Target, maleylacetoacetate isomerase: MTKLILYSYWRSSCSWRVRTVLAWKGIDYEYKAVNLIRDGGEQHKEEFLRVNPMGQIPALALPSGEILAESISIMEYLEETHPDKRLMPEDPIKRAKMRQICETITAGIQPLQNLRVINAFPENERAAWCKSVIERGFQALEKTLEETAGKFCIGDDVTLADCCLVPQVYNGRMRFGVDVNKFPNIFRIDAALAELPPFQQAHPDNQPDRP

Starting binder, a 94-residue minibinder: GDNVFDHLLDAFIDDTAEQAAEVLAQRLAEADPAFRASPEDLAFAEEVFASLRARVRAGEDPEEVALEGQREFRRRFGDRFSPEERRRLFGPPQ

Here is the predicted structure of the unmutated complex.
Amino acid sequence: MTKLILYSYWRSSCSWRVRTVLAWKGIDYEYKAVNLIRDGGEQHKEEFLRVNPMGQIPALALPSGEILAESISIMEYLEETHPDKRLMPEDPIKRAKMRQICETITAGIQPLQNLRVINAFPENERAAWCKSVIERGFQALEKTLEETAGKFCIGDDVTLADCCLVPQVYNGRMRFGVDVNKFPNIFRIDAALAELPPFQQAHPDNQPDRP
Amino acid sequence: GDNVFDHLLDAFIDDTAEQAAEVLAQRLAEADPAFRASPEDLAFAEEVFASLRARVRAGEDPEEVALEGQREFRRRFGDRFSPEERRRLFGPPQ
Repeated sequence: MTKLILYSYWRSSCSWRVRTVLAWKGIDYEYKAVNLIRDGGEQHKEEFLRVNPMGQIPALALPSGEILAESISIMEYLEETHPDKRLMPEDPIKRAKMRQICETITAGIQPLQNLRVINAFPENERAAWCKSVIERGFQALEKTLEETAGKFCIGDDVTLADCCLVPQVYNGRMRFGVDVNKFPNIFRIDAALAELPPFQQAHPDNQPDRP
Repeated sequence: GDNVFDHLLDAFIDDTAEQAAEVLAQRLAEADPAFRASPEDLAFAEEVFASLRARVRAGEDPEEVALEGQREFRRRFGDRFSPEERRRLFGPPQ
């Protein structure tokens, strides 16, 4: 293996975070699709489990043969090993705020939609629960952005926080019917990021496995 | 794409049929404030989502099944929308 391989699904929010970092840094990689729908989910098939026994995407296969999992871990690995086109602030306080935004999304919003969590509710309340989790998270994120934002999430430079934000906004709109217009900083930042070529390149509609 | 086809693909992954039906009704109401899904509309949508997911899980091609679902929802709901909204929600005429 002579280059990085990203195991991804075109509409996966977590895979999208990693695609954005790869595109931003101009890192060449092989795209290997793992269809989350076909045959009950290809992430469960023996073929993929031999690559990643955790059965999870995104997964990044290194030239050494090692597999990295978890989107934040992969993103930070890429930041550390490809320091050009930095996606982290130099200032430690700004970097902590960046991580706070990332964790708000990746730990505080996205996982609360798991079947394990929503199964605790009556069936007719589950959709409203998922939407409310995202809306409360966006409301909290708006307050953080009032302190941190410039053109983007942390001042005027793109960071890992922006790479996490864009997929969550899309998921909230498309799967859960969140009206993002109600969140002015999130809306403005998302719109500004959408004009950047790396964010366009990473967009689900531009992936090889888009139907 | 934020049309019914893409929503169907999302619904095949993690969504319950009830959740998918409720999101569909919400999107239709957002497109036209006069639209209201009756309990019968929600039950219809839930049955369709469940049936289509079962076919995908049984091995049918998800894209073909999503196109069929989009056509079925167009037949049930399409006449309640302007021609412009109908194209946006349910795709071009067949």

The site spans helices and loops of the target and is rich in arginine. Target Arg11, Arg38, Arg173, Arg175 and Arg210 form salt bridges with binder aspartates, while target Ile37, Ala127, Met174, Phe176 and Pro211 offer nonpolar surface.

All structures and binding effects here are computed predictions, not measurements. Each mutant is compared with its parent, the best design up to that point.

## V56M/E63L

Binder Val56 grazes target Ile37, and binder Glu63 rests against target Pro211. How would a V56M/E63L mutant fare?

Likely far worse than the parent. No reliable bound arrangement emerges, so there are no new contacts to explain the loss.

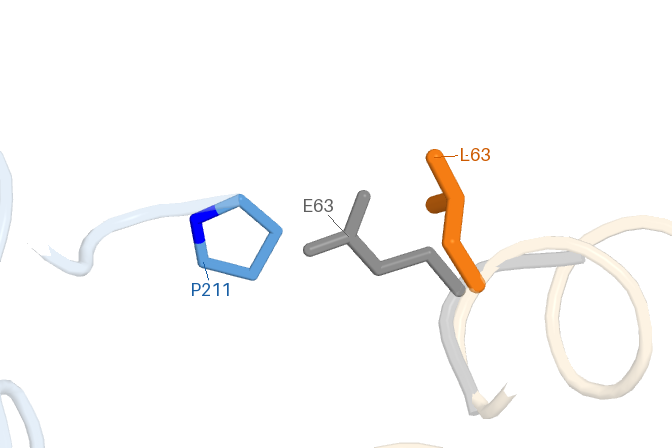
E63L on the parent's pose near target Pro211, with the old side chain gray, the new one orange and target residues blue. Only one of the repeated predictions is pictured each time, with dashes for its possible hydrogen bonds; the description keeps to bonds found in a majority of the models.

## E18Y/V23E

In helix 2, binder Glu18 lies against target Asn124, and binder Val23 against target Arg175 and Phe176. Is E18Y/V23E predicted to bind more strongly?

No, it is predicted to bind far more weakly, and cannot be placed with confidence. Putting a charge beside target Phe176 may be costly, though either change could be responsible.

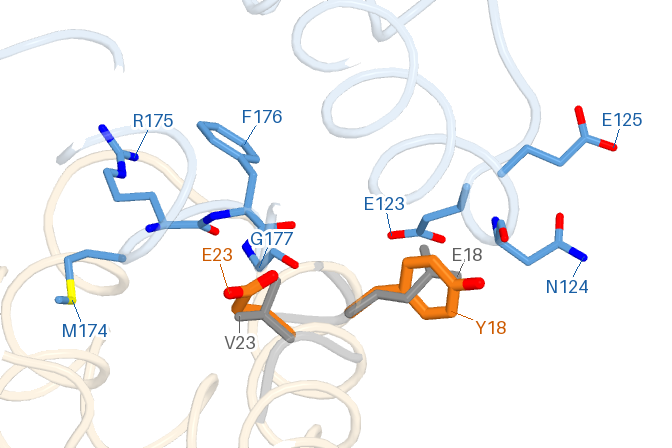
E18Y/V23E on the parent's pose, with target Asn124, Arg175 and Phe176.

## D14Y/Q19R

Binder Asp14, ending helix 1, forms a salt bridge with target Arg175, and binder Gln19 touches target Ala127 and Phe176. What does D14Y/Q19R do to binding?

It greatly strengthens predicted binding, and this mutant becomes the parent. Tyr14 nestles against target Ile118, Cys130 and Phe176 and hydrogen-bonds to Arg175, while binder Arg19 keeps the Ala127 contact. The binder shifts, with helix 1 leaving target Ile37 and bringing its Phe5 and Leu9 onto target Trp10. A ring reaching nonpolar surface plausibly explains the gain, though neither change is tested alone.

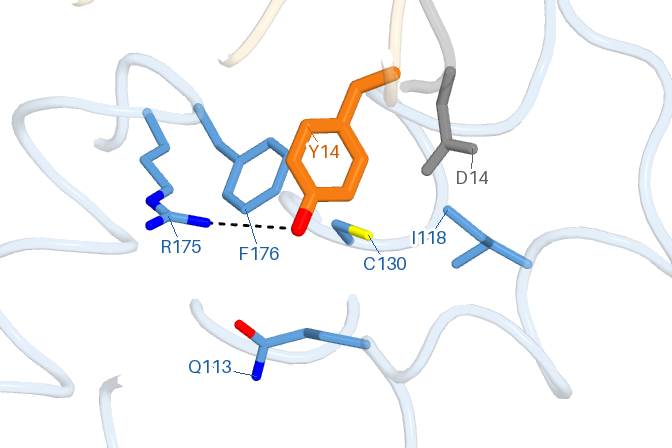
D14Y, with the earlier binder overlaid on the mutant's pose, near target Ile118, Cys130, Arg175 and Phe176.

## D61E/E63L

Binder Asp61 and Glu63 both pair with target Arg38, and Glu63 also hydrogen-bonds to target Tyr9, Trp10 and Asn35. What is the expected effect of D61E/E63L?

Binding is expected to fall sharply, and no dependable pose is found. Leucine cannot make glutamate's polar contacts, and both mutants carrying E63L fare badly, which makes it the likelier cause.

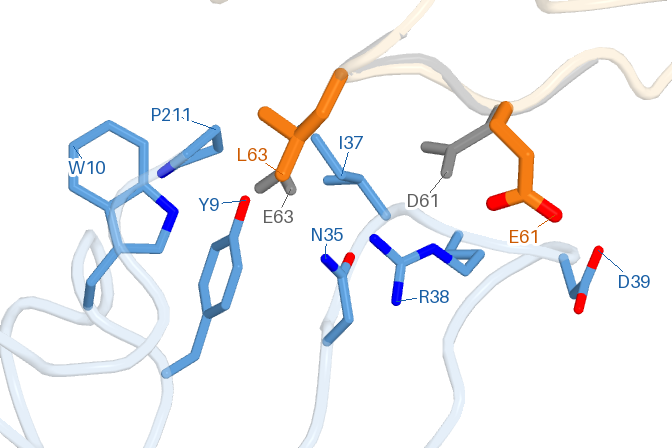
D61E/E63L on the parent's pose, with target Tyr9, Trp10, Asn35 and Arg38.

## R19Q/R53K

Binder Arg19 touches target Ala127, and binder Arg53, in helix 3, pairs with target Glu123. Were the binder to carry R19Q/R53K, how would it fare?

Likely better, and both changes are carried forward. The restored Gln19 lies against target Asn124 and hydrogen-bonds to its backbone. Binder Lys53 keeps the salt bridge, and the backbone of binder Ile13 gains a hydrogen bond to target Arg126. These added bonds may account for the improvement.

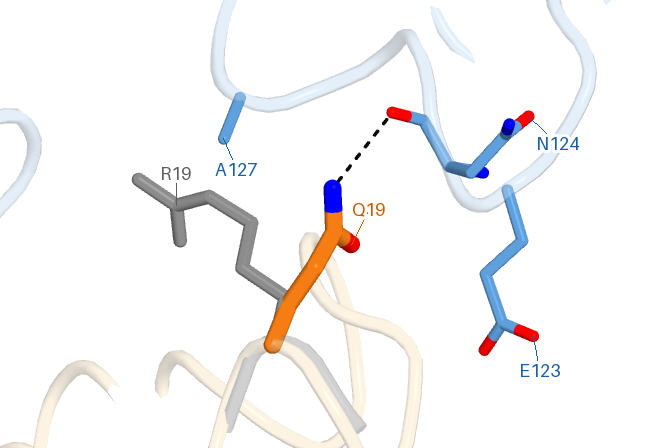
R19Q beside target Glu123, Asn124 and Ala127.

## L9I/D10Q

In helix 1, binder Leu9 contacts target Trp10 and Arg11, while binder Asp10 bridges target Arg11 and Arg175. Is L9I/D10Q predicted to bind more strongly?

No, modelled binding is weaker. Ile9 trades target Trp10 for Ile37, and Gln10 hydrogen-bonds to target Arg11 and the Arg175 backbone. A neutral amide is probably a poor substitute for an acid between two positive charges.

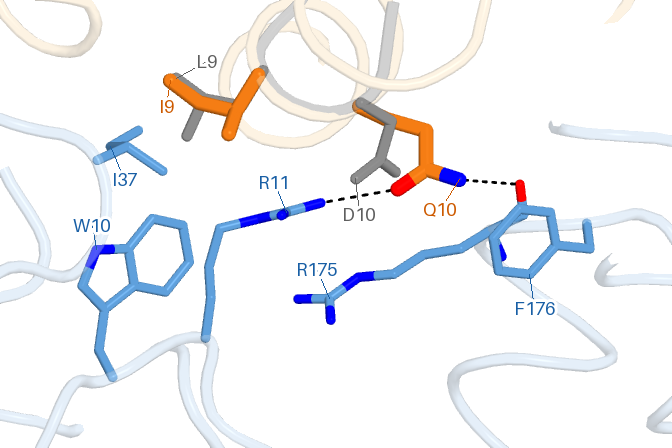
L9I/D10Q with target Trp10, Arg11, Ile37 and Arg175.

## D10W/Q19K

Binder Asp10 holds target Arg11 and Arg175, and binder Gln19 bonds to the backbone of target Asn124. What does D10W/Q19K do to binding?

It severely weakens predicted binding, leaving no trustworthy pose to inspect. Tryptophan removes the negative charge and may crowd the arginines, though losing Gln19 could also matter.

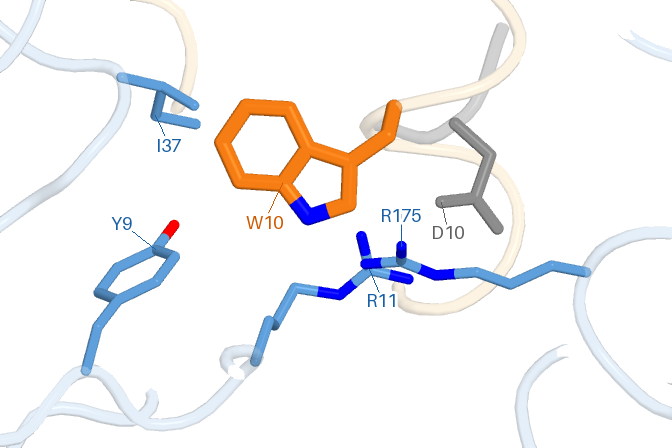
D10W on the parent's pose, with target Tyr9, Arg11, Ile37 and Arg175.

## G1M/D15M

The backbone of binder Gly1 hydrogen-bonds to target Tyr170, and binder Asp15, in a loop, only brushes target Glu123 and Ala127. What should we expect from G1M/D15M?

It is expected to enhance binding, and becomes the parent. Met15 settles on target Ala127, while Met1 hardly reaches target Met174. Binder Tyr14 gains a backbone hydrogen bond with target Ala127, and binder Asp6 switches from target Arg11 to Arg210. Replacing an acid near Glu123 with a nonpolar side chain may help, but the two changes are not separated.

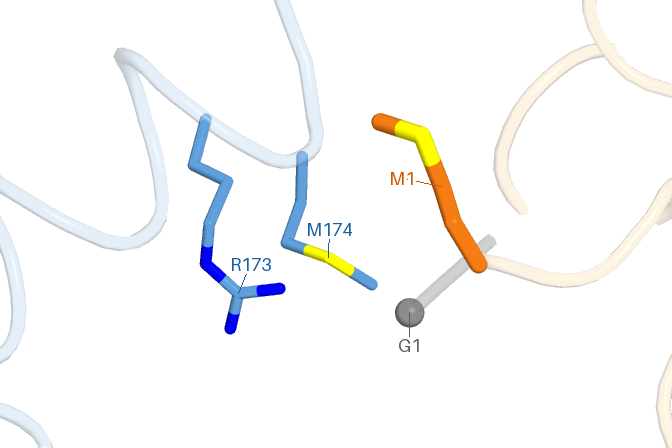
G1M, with the earlier binder overlaid on the mutant's pose, near target Arg173 and Met174.

## F5W/Y14F

Binder Phe5 sits against target Trp10, Arg210 and Pro211, and binder Tyr14 covers the patch around target Ile118 and Phe176. How would F5W/Y14F compare with the parent?

Likely worse. Phe14 keeps tyrosine's contacts, but Trp5 loses target Arg210, and binder Leu9 and Glu63 let go of target Trp10. The larger ring at position 5 may disturb its neighbours.

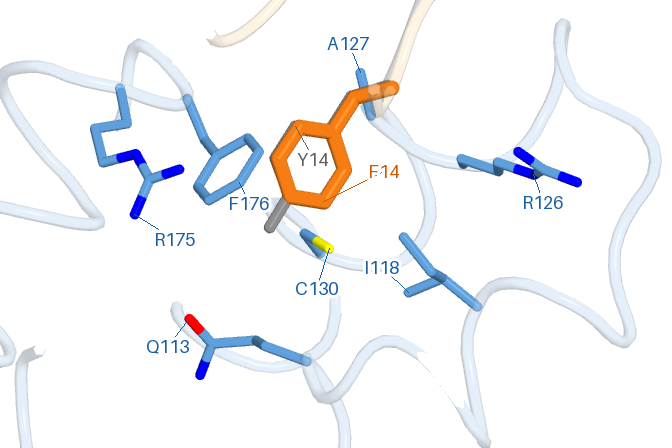
Y14F among target Ile118, Arg126, Ala127, Cys130 and Phe176.

## N3Y/F5E

Binder Asn3 skims target Arg210, while binder Phe5 contacts target Trp10, Arg210 and Pro211. Is N3Y/F5E predicted to bind more strongly?

No, the prediction is weaker binding. Tyr3 only grazes target Met174. Glu5 forms a salt bridge with target Arg210, which apparently does not repay the lost aromatic packing.

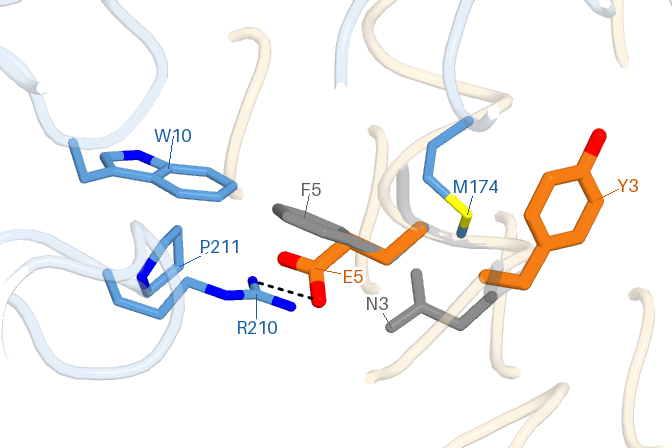
N3Y/F5E with target Trp10, Met174, Arg210 and Pro211.

## F5Q/K53R

Binder Phe5 occupies that same patch, and binder Lys53 pairs with target Glu123. What does F5Q/K53R do to binding?

It weakens computed binding. Arg53 preserves the salt bridge, whereas Gln5 keeps only a faint contact with target Pro211. The missing ring is again the likelier cause, although K53R also undoes part of an earlier favorable pair.

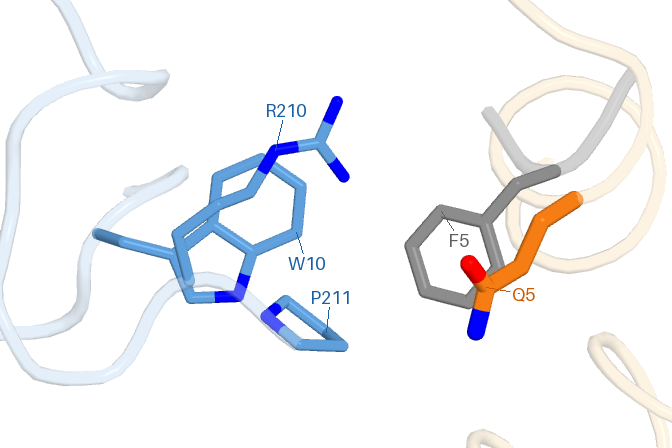
F5Q beside target Trp10, Arg210 and Pro211.

## M15I/Q19I

Binder Met15 rests on target Ala127, and binder Gln19 hydrogen-bonds to the backbone of target Asn124. What is the expected effect of M15I/Q19I?

Binding is expected to diminish greatly. Both isoleucines make only marginal contact, and binder Tyr14 loses its packing against target Arg126 and Ala127. These shorter, branched side chains probably lack the reach, and isoleucine cannot replace glutamine's hydrogen bond.

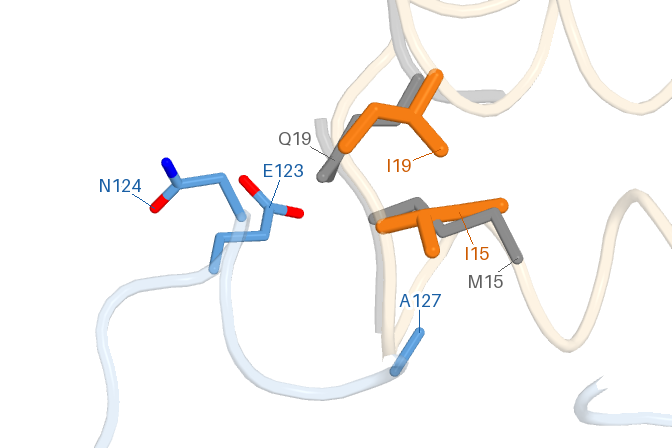
M15I/Q19I with target Glu123, Asn124 and Ala127.

## D2F/Y14F

Binder Asp2 leans on target Met174, and binder Tyr14 contacts target Ile118, Arg126, Ala127, Cys130 and Phe176. How would D2F/Y14F fare?

Likely on par with the parent, which is retained. Phe2 scarcely touches target Met174, and Phe14 keeps all of tyrosine's contacts. This suggests that the hydroxyl is dispensable and that F5W caused the loss in F5W/Y14F.

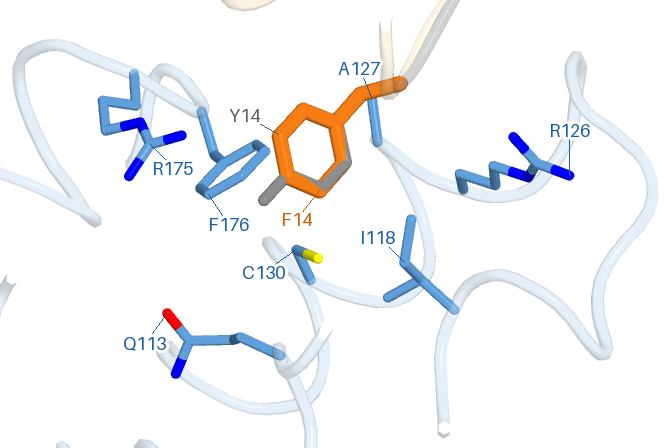
Y14F with target Gln113, Ile118, Cys130, Arg175 and Phe176.

## D6N/T16G

Binder Asp6 pairs with target Arg210 but lies near the like charge of target Asp205, and binder Thr16 contacts target Glu123 and Asn124. Is D6N/T16G predicted to bind more strongly?

No, predicted binding is comparable, so the parent stays. Asn6 hydrogen-bonds to target Arg11, and Gly16 makes little contact. Relief of repulsion may offset the lost salt bridge and packing.

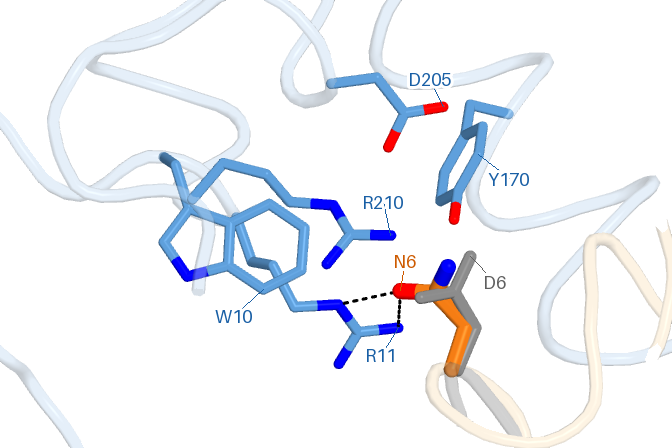
D6N near target Arg11, Asp205 and Arg210.

## D10Y/T16K

Binder Asp10 bridges target Arg11 and Arg175, while binder Thr16, in a loop, lies against target Glu123 and Asn124. What does D10Y/T16K do to binding?

It weakens modelled binding. Lys16 keeps threonine's contacts, and Tyr10 touches both arginines and target Phe176, hydrogen-bonding to Arg175. As with glutamine here, neutral contacts seem unable to replace the salt bridges.

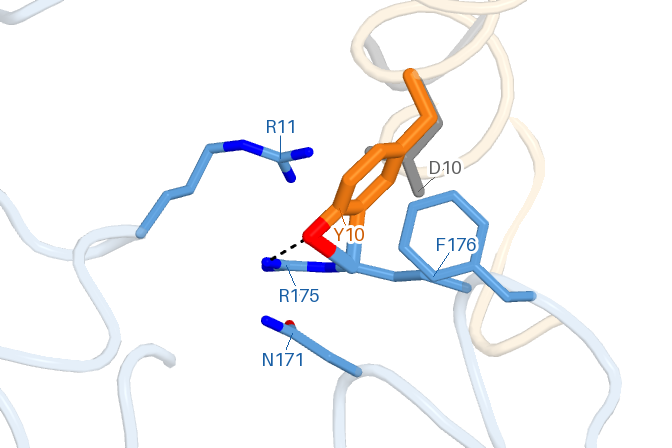
D10Y with target Arg11, Arg175 and Phe176.

## L9Y/Y14L

Binder Leu9 contacts target Trp10, and binder Tyr14 spans target Ile118, Arg126, Ala127, Cys130 and Phe176. What should we expect from L9Y/Y14L?

It is expected to diminish binding. Tyr9 reaches target Trp10 and Ile37, but binder Glu63 loses its hydrogen bonds to target Tyr9 and Trp10. Leu14 retains only target Ile118 and Phe176. Either the disrupted bonds or the reduced coverage could explain the decline.

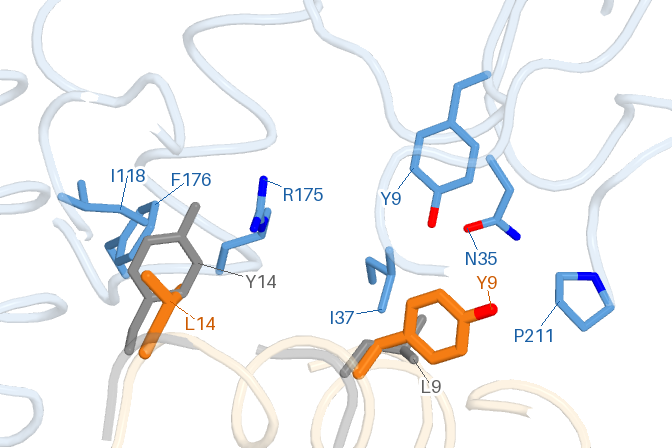
L9Y/Y14L with target Tyr9, Ile37, Ile118 and Phe176.

## What the target wants

The best-ranked design is the G1M/D15M mutant, which differs from the start by G1M/D14Y/D15M/R53K and is predicted to bind far better.

Its sequence: MDNVFDHLLDAFIYMTAEQAAEVLAQRLAEADPAFRASPEDLAFAEEVFASLKARVRAGEDPEEVALEGQREFRRRFGDRFSPEERRRLFGPPQ

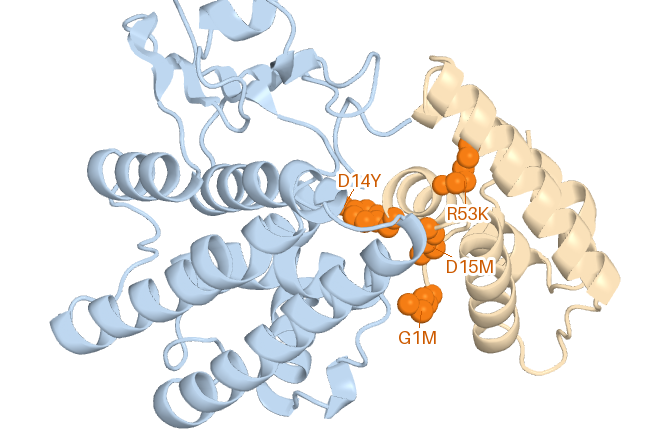
The final complex, with the target pale blue, the binder pale orange and side chains that differ from the start as orange spheres.

Because all changes come in pairs, the preferences of single positions are inferences. Along binder helix 1, the predictions favor phenylalanine at 5 and leucine at 9 against target Trp10, aspartate at 10 between target Arg11 and Arg175, and tyrosine or phenylalanine at 14 on target Ile118, Cys130 and Phe176.

Beyond that helix, they favor methionine at 15 on target Ala127, glutamine at 19 for the backbone of target Asn124, and a positive residue at 53 facing target Glu123. They also favor keeping binder Asp61 and Glu63 beside target Arg38. Binder positions 2, 6 and 16 appear more tolerant.

The predictions argue against removing the acids at 10 or 63, making position 5 polar or bulkier, shrinking the ring at 14 to leucine, placing isoleucines at 15 and 19, or introducing E18Y/V23E. Despite the site's many arginines, they favor acids only at particular positions, with aromatic side chains covering the nonpolar patches nearby.